# Designing a minibinder along a nitroreductase strand

A histidine sits at the head of a β-strand in a nitroreductase family protein from *Campylobacter ureolyticus*, just ahead of a greasy run of isoleucines and valines. That protein is our target, and a 69-residue minibinder is modelled against it.

Target sequence, possibly one domain of the full protein: MARNDDDIKKMGEICLNQPQVSNCSHIVVITARTDLQSKDEYLKHIIYSKNKGEDKAIKFLKMVSSKTDLMTENELYNYASLQCYMALANLVNIAYSKRVKSCIIGGFDKEKLTKFLNLPNEFKPCIVVALGLSDEKSTPKIRQSLDDVAIWR

Starting binder: MEIVHITIDLNSDYGESEKKSIEELFDYVQKELGKERTIFIIHIDPGVLLFRTLFGDDNEEVQEFLSDN

Predicted starting complex, target first:
Amino acid sequence: MARNDDDIKKMGEICLNQPQVSNCSHIVVITARTDLQSKDEYLKHIIYSKNKGEDKAIKFLKMVSSKTDLMTENELYNYASLQCYMALANLVNIAYSKRVKSCIIGGFDKEKLTKFLNLPNEFKPCIVVALGLSDEKSTPKIRQSLDDVAIWR
Amino acid sequence: MEIVHITIDLNSDYGESEKKSIEELFDYVQKELGKERTIFIIHIDPGVLLFRTLFGDDNEEVQEFLSDN
Repeated sequence: MARNDDDIKKMGEICLNQPQVSNCSHIVVITARTDLQSKDEYLKHIIYSKNKGEDKAIKFLKMVSSKTDLMTENELYNYASLQCYMALANLVNIAYSKRVKSCIIGGFDKEKLTKFLNLPNEFKPCIVVALGLSDEKSTPKIRQSLDDVAIWR
Repeated sequence: MEIVHITIDLNSDYGESEKKSIEELFDYVQKELGKERTIFIIHIDPGVLLFRTLFGDDNEEVQEFLSDN
């Protein structure tokens, strides 16, 4: 990370200069775990932690890894990111219940964001959400607060 | 700038109630937009959900492995 960069400007550039990022003080980054192959300690850990005995754990590990070991990096990322979308749905609903605006950011540079946040290798950023108790920038009408509800999802 | 990390383990029942409603929506957005600039990082740990989504809940090997027996 460049020490002289403004962190807010840097996040804005990483997120393709979308104003929701630049104008927001609180951002959520949801990351997907991609270390899901037989070589990875994580996969062994989640299987052996079920305490089914060595023979069953080995058999199950082979079954799971027979699928994941065939995946390319992009396929692993895409598969892992599906788990992030479940968390996204929960996040948006919880924010809505507390009247916190949430804006899902449509694009960002994965590699730059990983470096900027110093993410561990096994976690790849997949979703960015801006949160706010926004002073609505639209025209000052009561109806505009209803329109705020329409833009989130 | 502050960076806050949480890990949501999808392996636990209901993700520990959605990791306590995403840690009470990050302590109600750090008490209503305090902590000037904050990035919340959610690490998703799929746990055993990985097996369910790879093979489906109807897979007998997955069902047997995930049972408490």

The binder's second strand pairs with the target's strand from His26 to Thr31. A long binder loop lies against the target helix bearing Leu91 and Ile94, while two binder helices cover the region around the target's Phe60.

All structures and changes in binding here are predicted, not measured. A script picks the substitutions, always on the binder, and each design is made from and compared with the best design so far.

## Along the paired strands

The first design is Glu36→Thr + Ser67→Arg. Glu36 only grazes the target's Ser25 and His26, while the backbone of Ser67 hydrogen-bonds to the target's Lys52. Predicted binding is about the same, so the starting binder stays. Thr36 is just as peripheral and Arg67 finds no lasting partner, which suggests that the lost bond matters little.

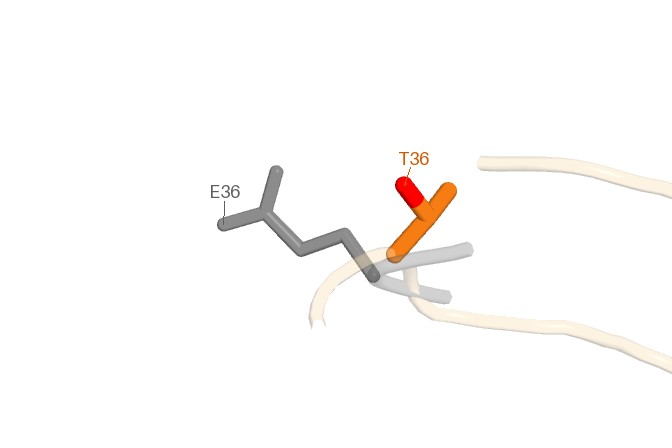
Glu36→Thr, with the old side chain in gray and the new one in orange; target residues, blue in these close-ups, are too distant to appear here. Only one of the repeated predictions is pictured each time, with dashes for its possible hydrogen bonds; the text goes by what most predictions agree on, which may be fewer bonds.

Next comes Tyr28→Thr + Ile42→Phe. Tyr28 leans on the target's Lys98 and bonds to its backbone, and Ile42 rests on the target's Val28 and Ile30. The result is expected to be neither a stronger nor a weaker binder, and it is set aside. Thr28 lets go of the target, while Phe42 keeps the strand pairing and also reaches the target's Leu91. A loss and a gain may be cancelling.

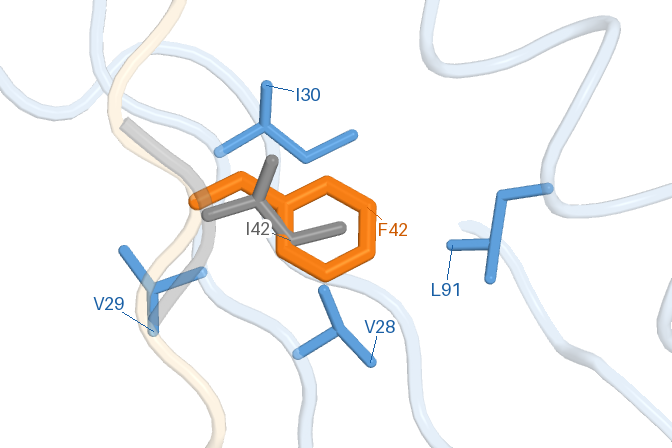
Ile42→Phe beside the target's Val28, Val29, Ile30 and Leu91.

Ile44→Leu + Asp45→Ser alters the end of the binder's strand. Ile44 sits among the target's Ile30, Gln83, Cys84 and Ala87, and Asp45 hydrogen-bonds to the target's Tyr42. This design is expected to be a stronger binder and becomes the best design so far. Leu44 adds contact with the target's Ala32 and a backbone bond to its Arg33, which Ser45 also hydrogen-bonds. The longer pairing is a plausible cause, though either substitution could be responsible.

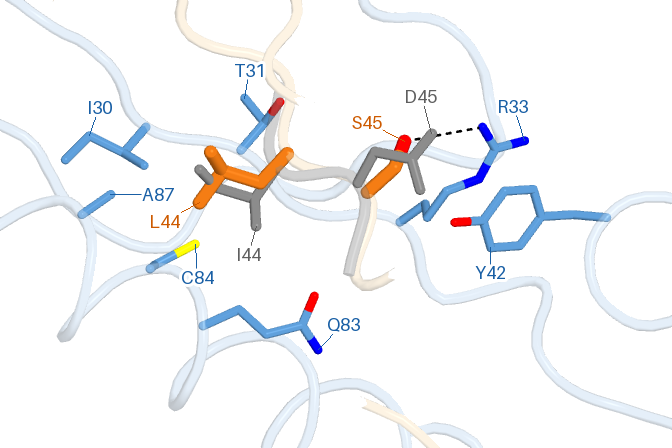
Ile44→Leu + Asp45→Ser among the target's Ile30, Thr31, Arg33, Tyr42, Gln83, Cys84 and Ala87.

With that pair carried forward, we try Thr38→His + Phe40→Met + Gly47→Met. Thr38 and Phe40 both touch the target's His26, Phe40 also covers its Val28, and the backbone of Gly47 bonds to its Tyr42. A much weaker binder is expected, and the design is dropped. The strands still pair, but Met40 misses His26 and Met47 trades the bond for contact with the target's Ile46. The long loop also loses contacts with the target's Asn90, Leu91 and Ile94, so the damage may be spread out.

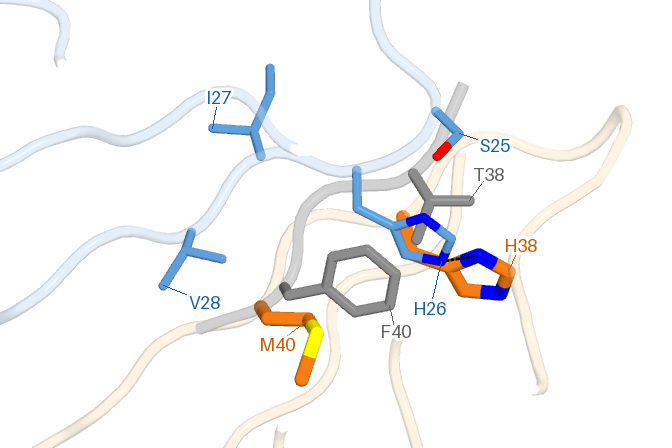
Phe40→Met + Thr38→His along the target's Ser25, His26, Ile27 and Val28.

## The surfaces flanking the strand

Val29→Phe + Phe55→Asn + Val62→Ser changes three nonpolar contacts. Val29 meets the target's His26 and Val100, Phe55 its Met63, Val64 and Lys67, and Val62 its Phe60. This one is expected to be a far weaker binder and goes no further. No reliable bound arrangement emerges, so there are no new contacts to read. Stripping hydrophobic cover from the helices could be the cause, as could crowding at position 29.

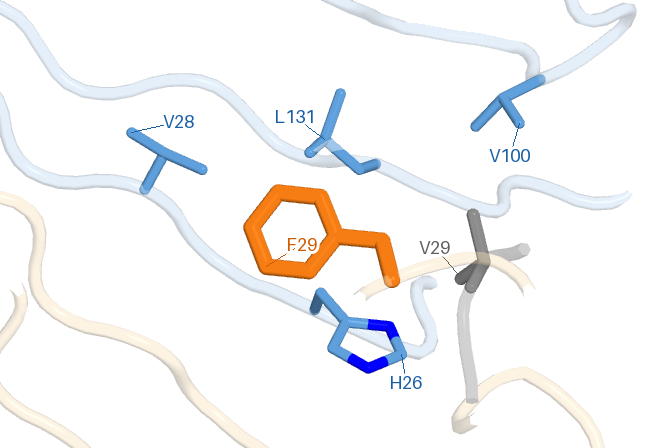
Val29→Phe near the target's His26, Val28, Val100 and Leu131.

In Asn11→Asp + His43→Tyr + Asp68→Asn, the old Asn11 has no regular partner and Asp68 just brushes the target's Lys52. His43 hydrogen-bonds to the target's Thr31 and touches its Phe123. The prediction is a stronger binder, making this the best design so far, and all three substitutions carry forward. Tyr43 gives up the hydrogen bond but spreads across the target's Leu119, Pro120 and Phe123, a good match for a larger aromatic ring. Asp11 and Asn68 merely skim target lysines, so the tyrosine is the likeliest contributor, though it is not isolated.

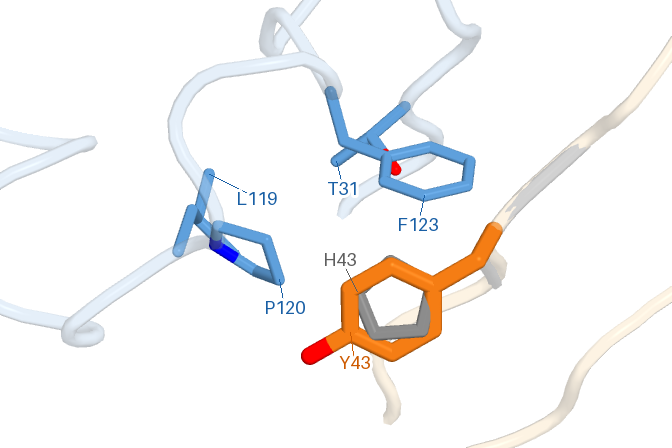
His43→Tyr with the target's Thr31, Leu119, Pro120 and Phe123.

Glu2→Ser + Tyr43→Leu + Pro46→Lys revisits that spot. Glu2 makes no stable contact, Tyr43 covers the patch just described, and Pro46 rests against the target's Arg33 and Tyr42. The design is expected to be a much weaker binder and is discarded. Leu43 reaches only Phe123. Lys46 makes backbone bonds to the target's Tyr42 and Gln83, but the binder's Leu44 loses its bond to Arg33. Both the ring's breadth and the proline's rigidity may be missed.

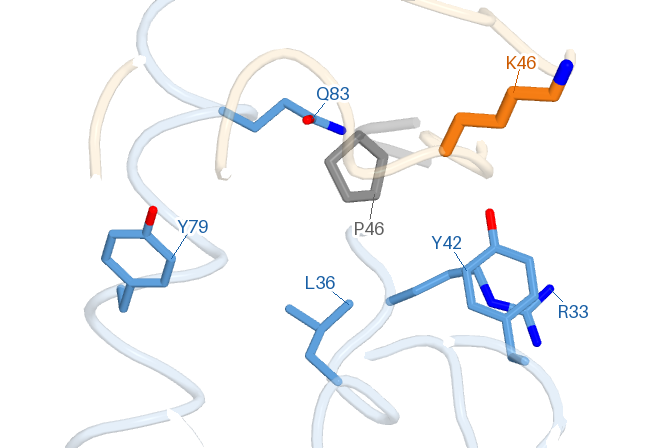
Pro46→Lys amid the target's Arg33, Leu36, Tyr42, Tyr79 and Gln83.

Glu2→Leu + Val48→Thr + Asn69→Ser takes the free Glu2 along with two residues that touch the target's Lys50. Expected binding holds level, and the best design so far stays. Thr48, similar in shape to valine, keeps its contact, while Leu2 and Ser69 have no consistent partners. The binder's last residue seems to contribute little.

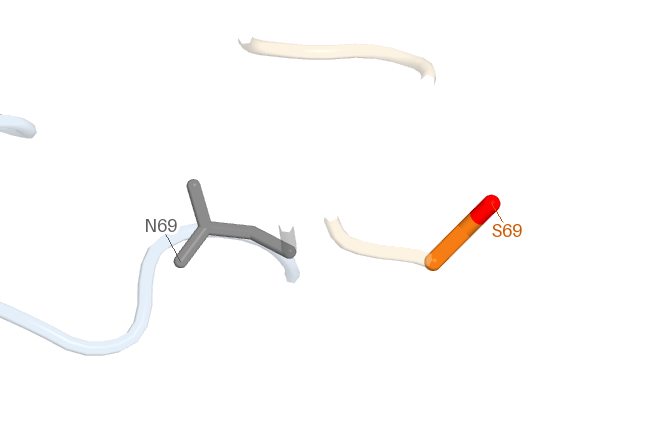
Asn69→Ser, with the old binder overlaid on the new pose and no target residue near enough to draw.

## The strand's hydrophobic contacts and their surroundings

Ile42→Tyr + Phe55→Tyr puts hydroxyl groups at two positions. Ile42 lies on the target's Val28 and Ile30, and Phe55 on its Met63, Val64 and Lys67. We get what is expected to be a weaker binder, so it is not kept. Tyr42 of the binder extends to the target's Ala87. Tyr55 hydrogen-bonds to the target's Ser66 and Met63 backbone but leaves Val64, and the binder's Glu61 and Val62 slip off the target's Phe60. Since a design with Phe42 held level, a buried hydroxyl or the shifted helix contacts seem likelier causes than ring size.

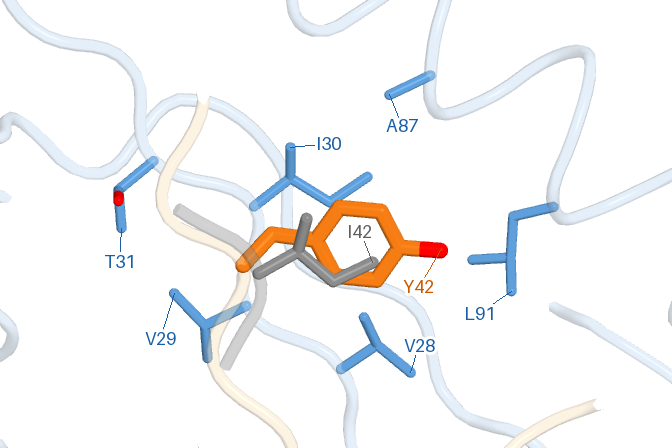
Ile42→Tyr near the target's Val28, Val29, Ile30, Thr31, Ala87 and Leu91.

The next design is Glu18→Pro + Phe26→Asp + Ile41→Arg. Glu18 hydrogen-bonds to the target's Asn90, Phe26 touches its Val28 and Leu91, and Ile41 touches its Leu117 and Leu119. It is expected to be a far weaker binder, with no trustworthy docked structure, and is abandoned. Burying charges against nonpolar surfaces is probably costly, and the proline could also distort the loop.

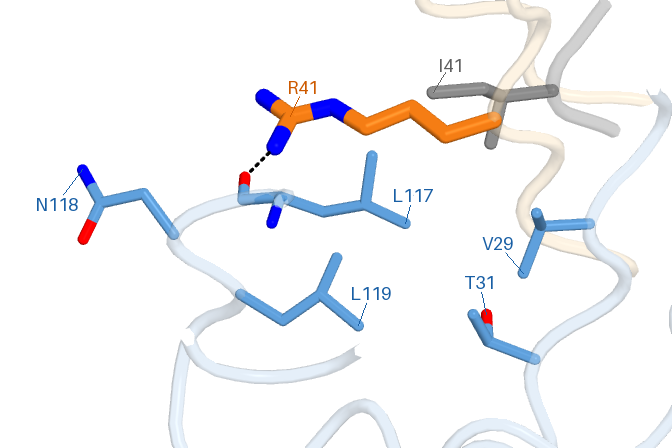
Ile41→Arg near the target's Val29, Thr31, Leu117, Asn118 and Leu119.

Arg37→Gln + Ile42→Gln + Pro46→Val spans the binder's strand. Arg37 bonds to the backbone of the target's Ser22 and Cys24, Ile42 covers its Val28 and Ile30, and Pro46 meets its Arg33 and Tyr42. Here too a much weaker binder is predicted, and nothing carries forward. Gln37 loses both bonds, Gln42 leaves Val28, and Val46 moves to the target's Leu36 and Gln83. The main strand pairing survives, suggesting that it is not enough without suitable side chains.

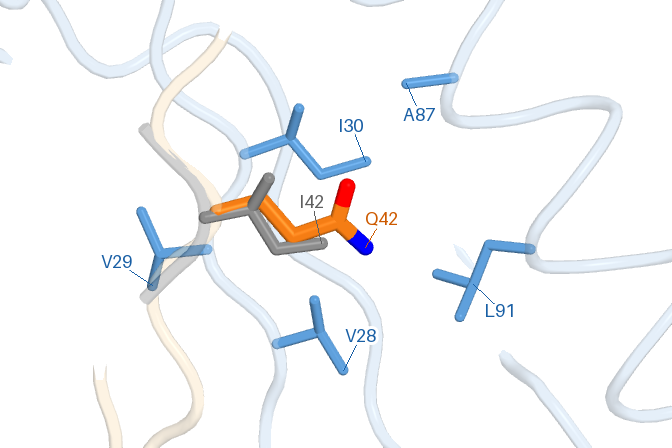
Ile42→Gln beside the target's Val28, Val29, Ile30, Ala87 and Leu91.

## The binder's helices and the rim

In Thr53→Gln + Glu61→Leu, Thr53 starts out hydrogen-bonded to the target's Tyr79, and Glu61 lies against its Phe60 and Met63. No real change in binding is expected, so the best design so far stands. Gln53 adds a bond to the target's Gln83, and Leu61 adds contact with its Lys59. These contacts look helpful and do not explain the flat result.

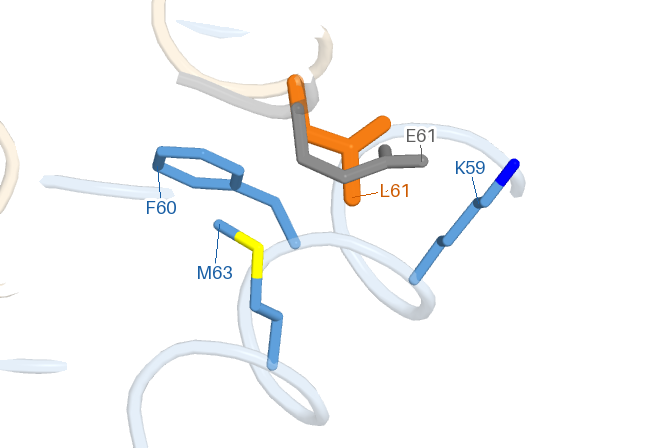
Glu61→Leu against the target's Lys59, Phe60 and Met63.

Ser21→Ala + Phe65→Tyr follows. Ser21 lightly brushes the target's Ile94, and Phe65 nestles among its Ile47, Lys50, Asn51 and Phe60. The design is expected to be an equally good binder and is not adopted. Ala21 remains marginal, while Tyr65 bonds to the backbone of Ile47 and reaches the target's Lys52, Lys56 and Ala57. Either ring seems to suit this site.

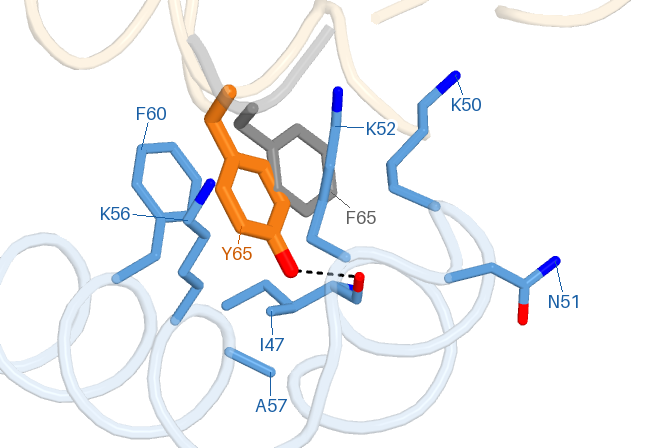
Phe65→Tyr surrounded by the target's Ile47, Lys50, Asn51, Lys52, Lys56, Ala57 and Phe60.

Glu2→Leu + Glu36→Arg removes two negative charges, one without a partner and one at the fringe of the target's Ser25 and His26. Predicted binding again stays put, as does the best design so far. Neither new side chain engages any more than the old one, so charge here appears unimportant.

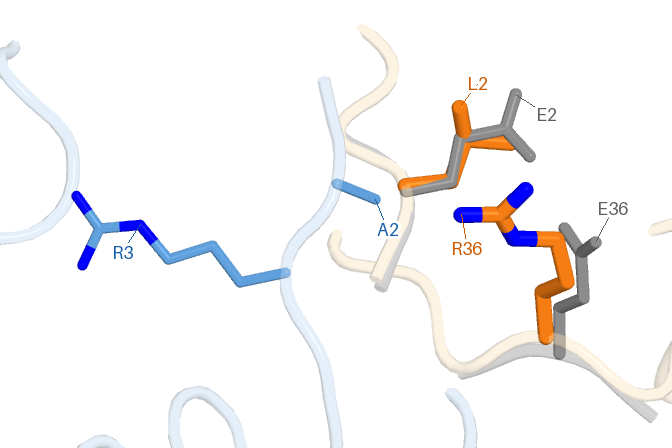
Glu36→Arg + Glu2→Leu, with the target's Ala2 and Arg3.

## From one end of the strand to the other

Glu18→Leu + Leu44→Ile restores the original residue at 44. Glu18 bonds to the target's Asn90, and Leu44 sits among its Ile30, Ala32, Gln83, Cys84 and Ala87. This is expected to be a comparable binder, and it is left aside. Leu18 still touches Asn90, and the binder's Tyr14 takes over the hydrogen bond. Ile44 shifts toward the target's Thr31 and Ala32 but keeps its backbone bonds to Thr31 and Arg33, which may be what counts.

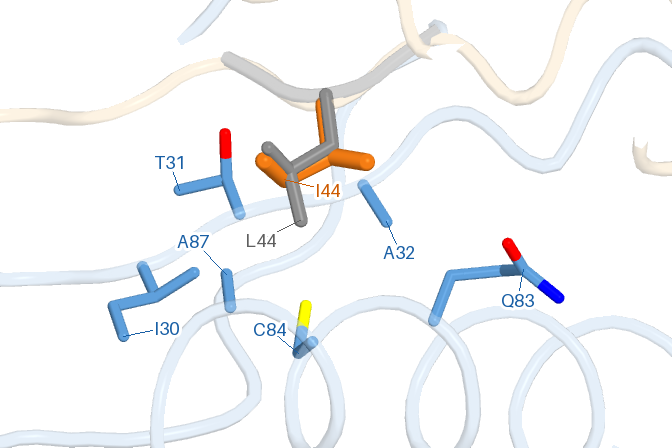
Leu44→Ile near the target's Ile30, Thr31, Ala32, Gln83, Cys84 and Ala87.

Then comes Thr38→Glu + Leu44→Tyr + Glu61→Met. Thr38 pairs with the target's Ser25 and Ile27, Leu44 occupies the same pocket, and Glu61 touches the target's Phe60 and Met63. The expectation is a far weaker binder, which is rejected. Glu38 bonds to the target's His26 but unpairs from Ser25, and Tyr44 loses the target's Ile30, Ala32 and Arg33. Met61 behaves like the tolerated leucine, so fraying at both ends of the strand is the likelier cause.

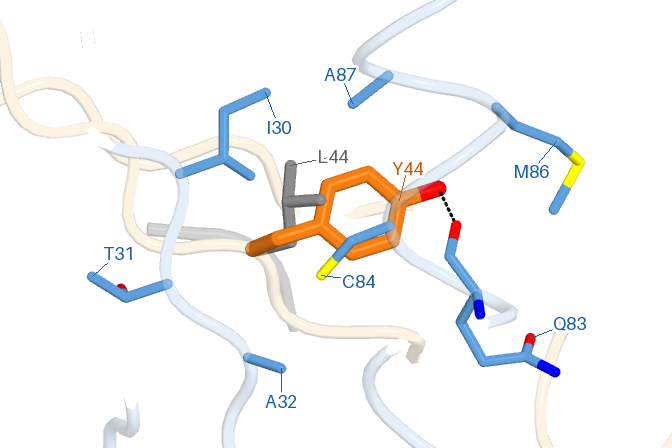
Leu44→Tyr with the target's Ile30, Thr31, Ala32, Gln83, Cys84, Met86 and Ala87.

In Gly34→Asp + Phe40→Ser + Phe51→Ile, the glycine hardly meets the target's His26. Phe40 covers the target's His26 and Val28, and Phe51 its Ile46, Ile47, Phe60 and Val64. This design is also expected to be a much weaker binder and is dropped. Asp34 has no partner, Ser40 keeps only backbone bonds, and Ile51 misses Ile46 and Ile47. The smaller side chains probably leave hydrophobic surface uncovered.

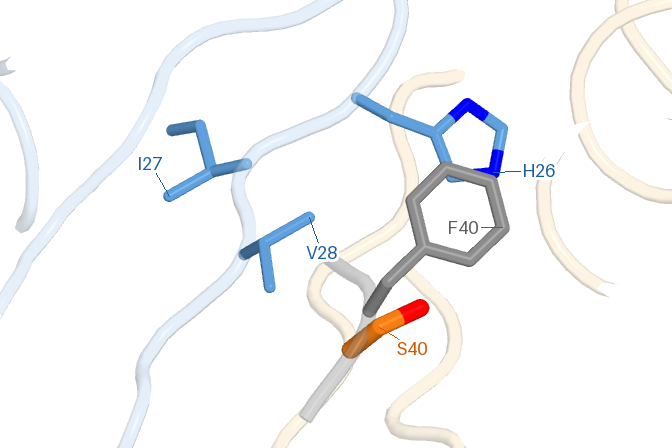
Phe40→Ser opposite the target's His26, Ile27 and Val28.

Ile3→Val + Glu36→Asn + Ile41→Gln combines two residues with little or no target contact and Ile41, which bridges the target's Leu117 and Leu119. A far weaker binder is expected, and the best design so far remains. Val3 and Asn36 stay marginal, Gln41 reaches only Leu117, and the binder's Thr38 loses the target's Ser25 and His26. Given the tolerance already seen at 36, a polar group at 41 is the main suspect, although Val3 could affect the fold.

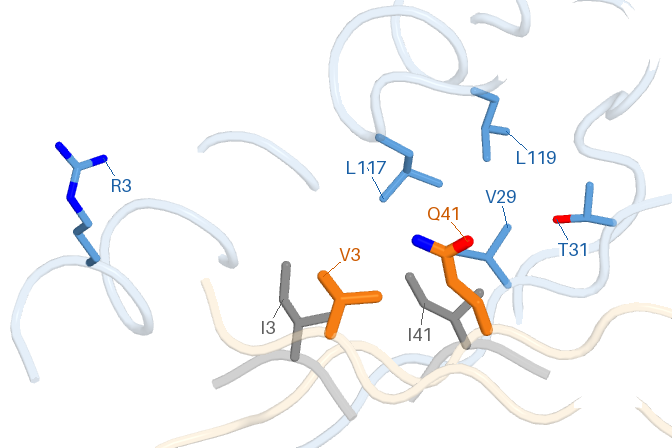
Ile41→Gln + Ile3→Val, with the target's Arg3, Val29, Thr31, Leu117 and Leu119.

Leu44→Ile + Thr53→Gln changes the residue in the pocket by the target's Ile30 and the one bonded to its Tyr79. It is expected to be about as strong a binder and is not taken up. Ile44 keeps most of the pocket and both backbone bonds, while Gln53 adds the target's Gln83. With isoleucine tolerated twice, the earlier gain may owe more to Asp45→Ser than to the leucine.

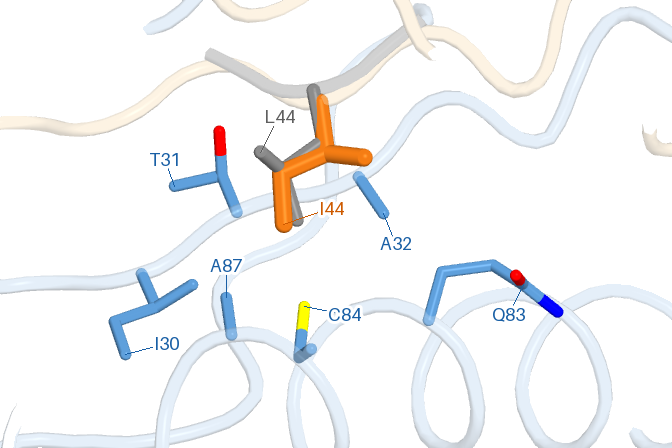
Leu44→Ile among the target's Ile30, Thr31, Ala32, Gln83, Cys84 and Ala87.

## What this target wants

The overall best design carries Asn11→Asp + His43→Tyr + Ile44→Leu + Asp45→Ser + Asp68→Asn. It is expected to be a much stronger binder than the start, and its interface is predicted with confidence.

Final binder: MEIVHITIDLDSDYGESEKKSIEELFDYVQKELGKERTIFIIYLSPGVLLFRTLFGDDNEEVQEFLSNN

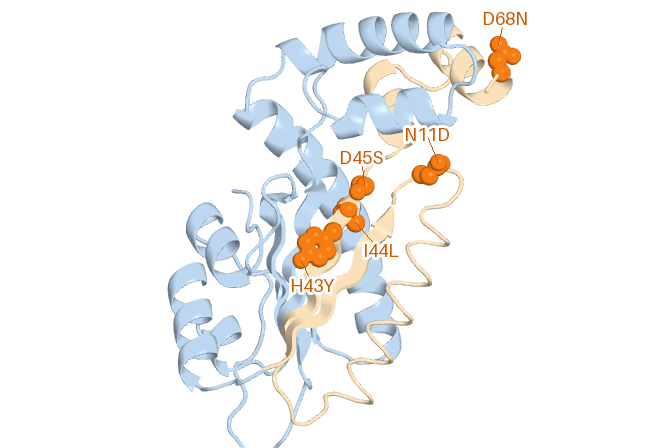
The whole final complex, with the target pale blue, the binder pale orange and the side chains that differ from the start as orange spheres.

The predictions favor a binder strand that pairs with the target from Ser25 through Arg33 and carries hydrophobic side chains on both faces. On the binder, that means phenylalanine at 40, isoleucine at 41, isoleucine or phenylalanine at 42, and leucine or isoleucine at 44. Tyrosine at 43 suits the target's Leu119, Pro120 and Phe123. The binder's Arg37 and Thr38 hold one end of the strand, and Ser45 and Pro46 the other.

Beyond the strand, the predictions favor keeping the binder's Phe26 against the target's Val28 and Leu91. They also favor the binder's Phe51, Phe55, Val62 and an aromatic at 65 over the helical surface around the target's Phe60. Binder positions 2, 36, 53 and 61 accept changes without predicted gain.

What to avoid is inferred from combined substitutions: polar or charged residues at the hydrophobic positions, smaller replacements for the central aromatics, tyrosine at 44, and loss of the proline at 46. Extra hydrogen bonds at the rim bring no predicted benefit, so covering the nonpolar surface along a fully paired strand comes first.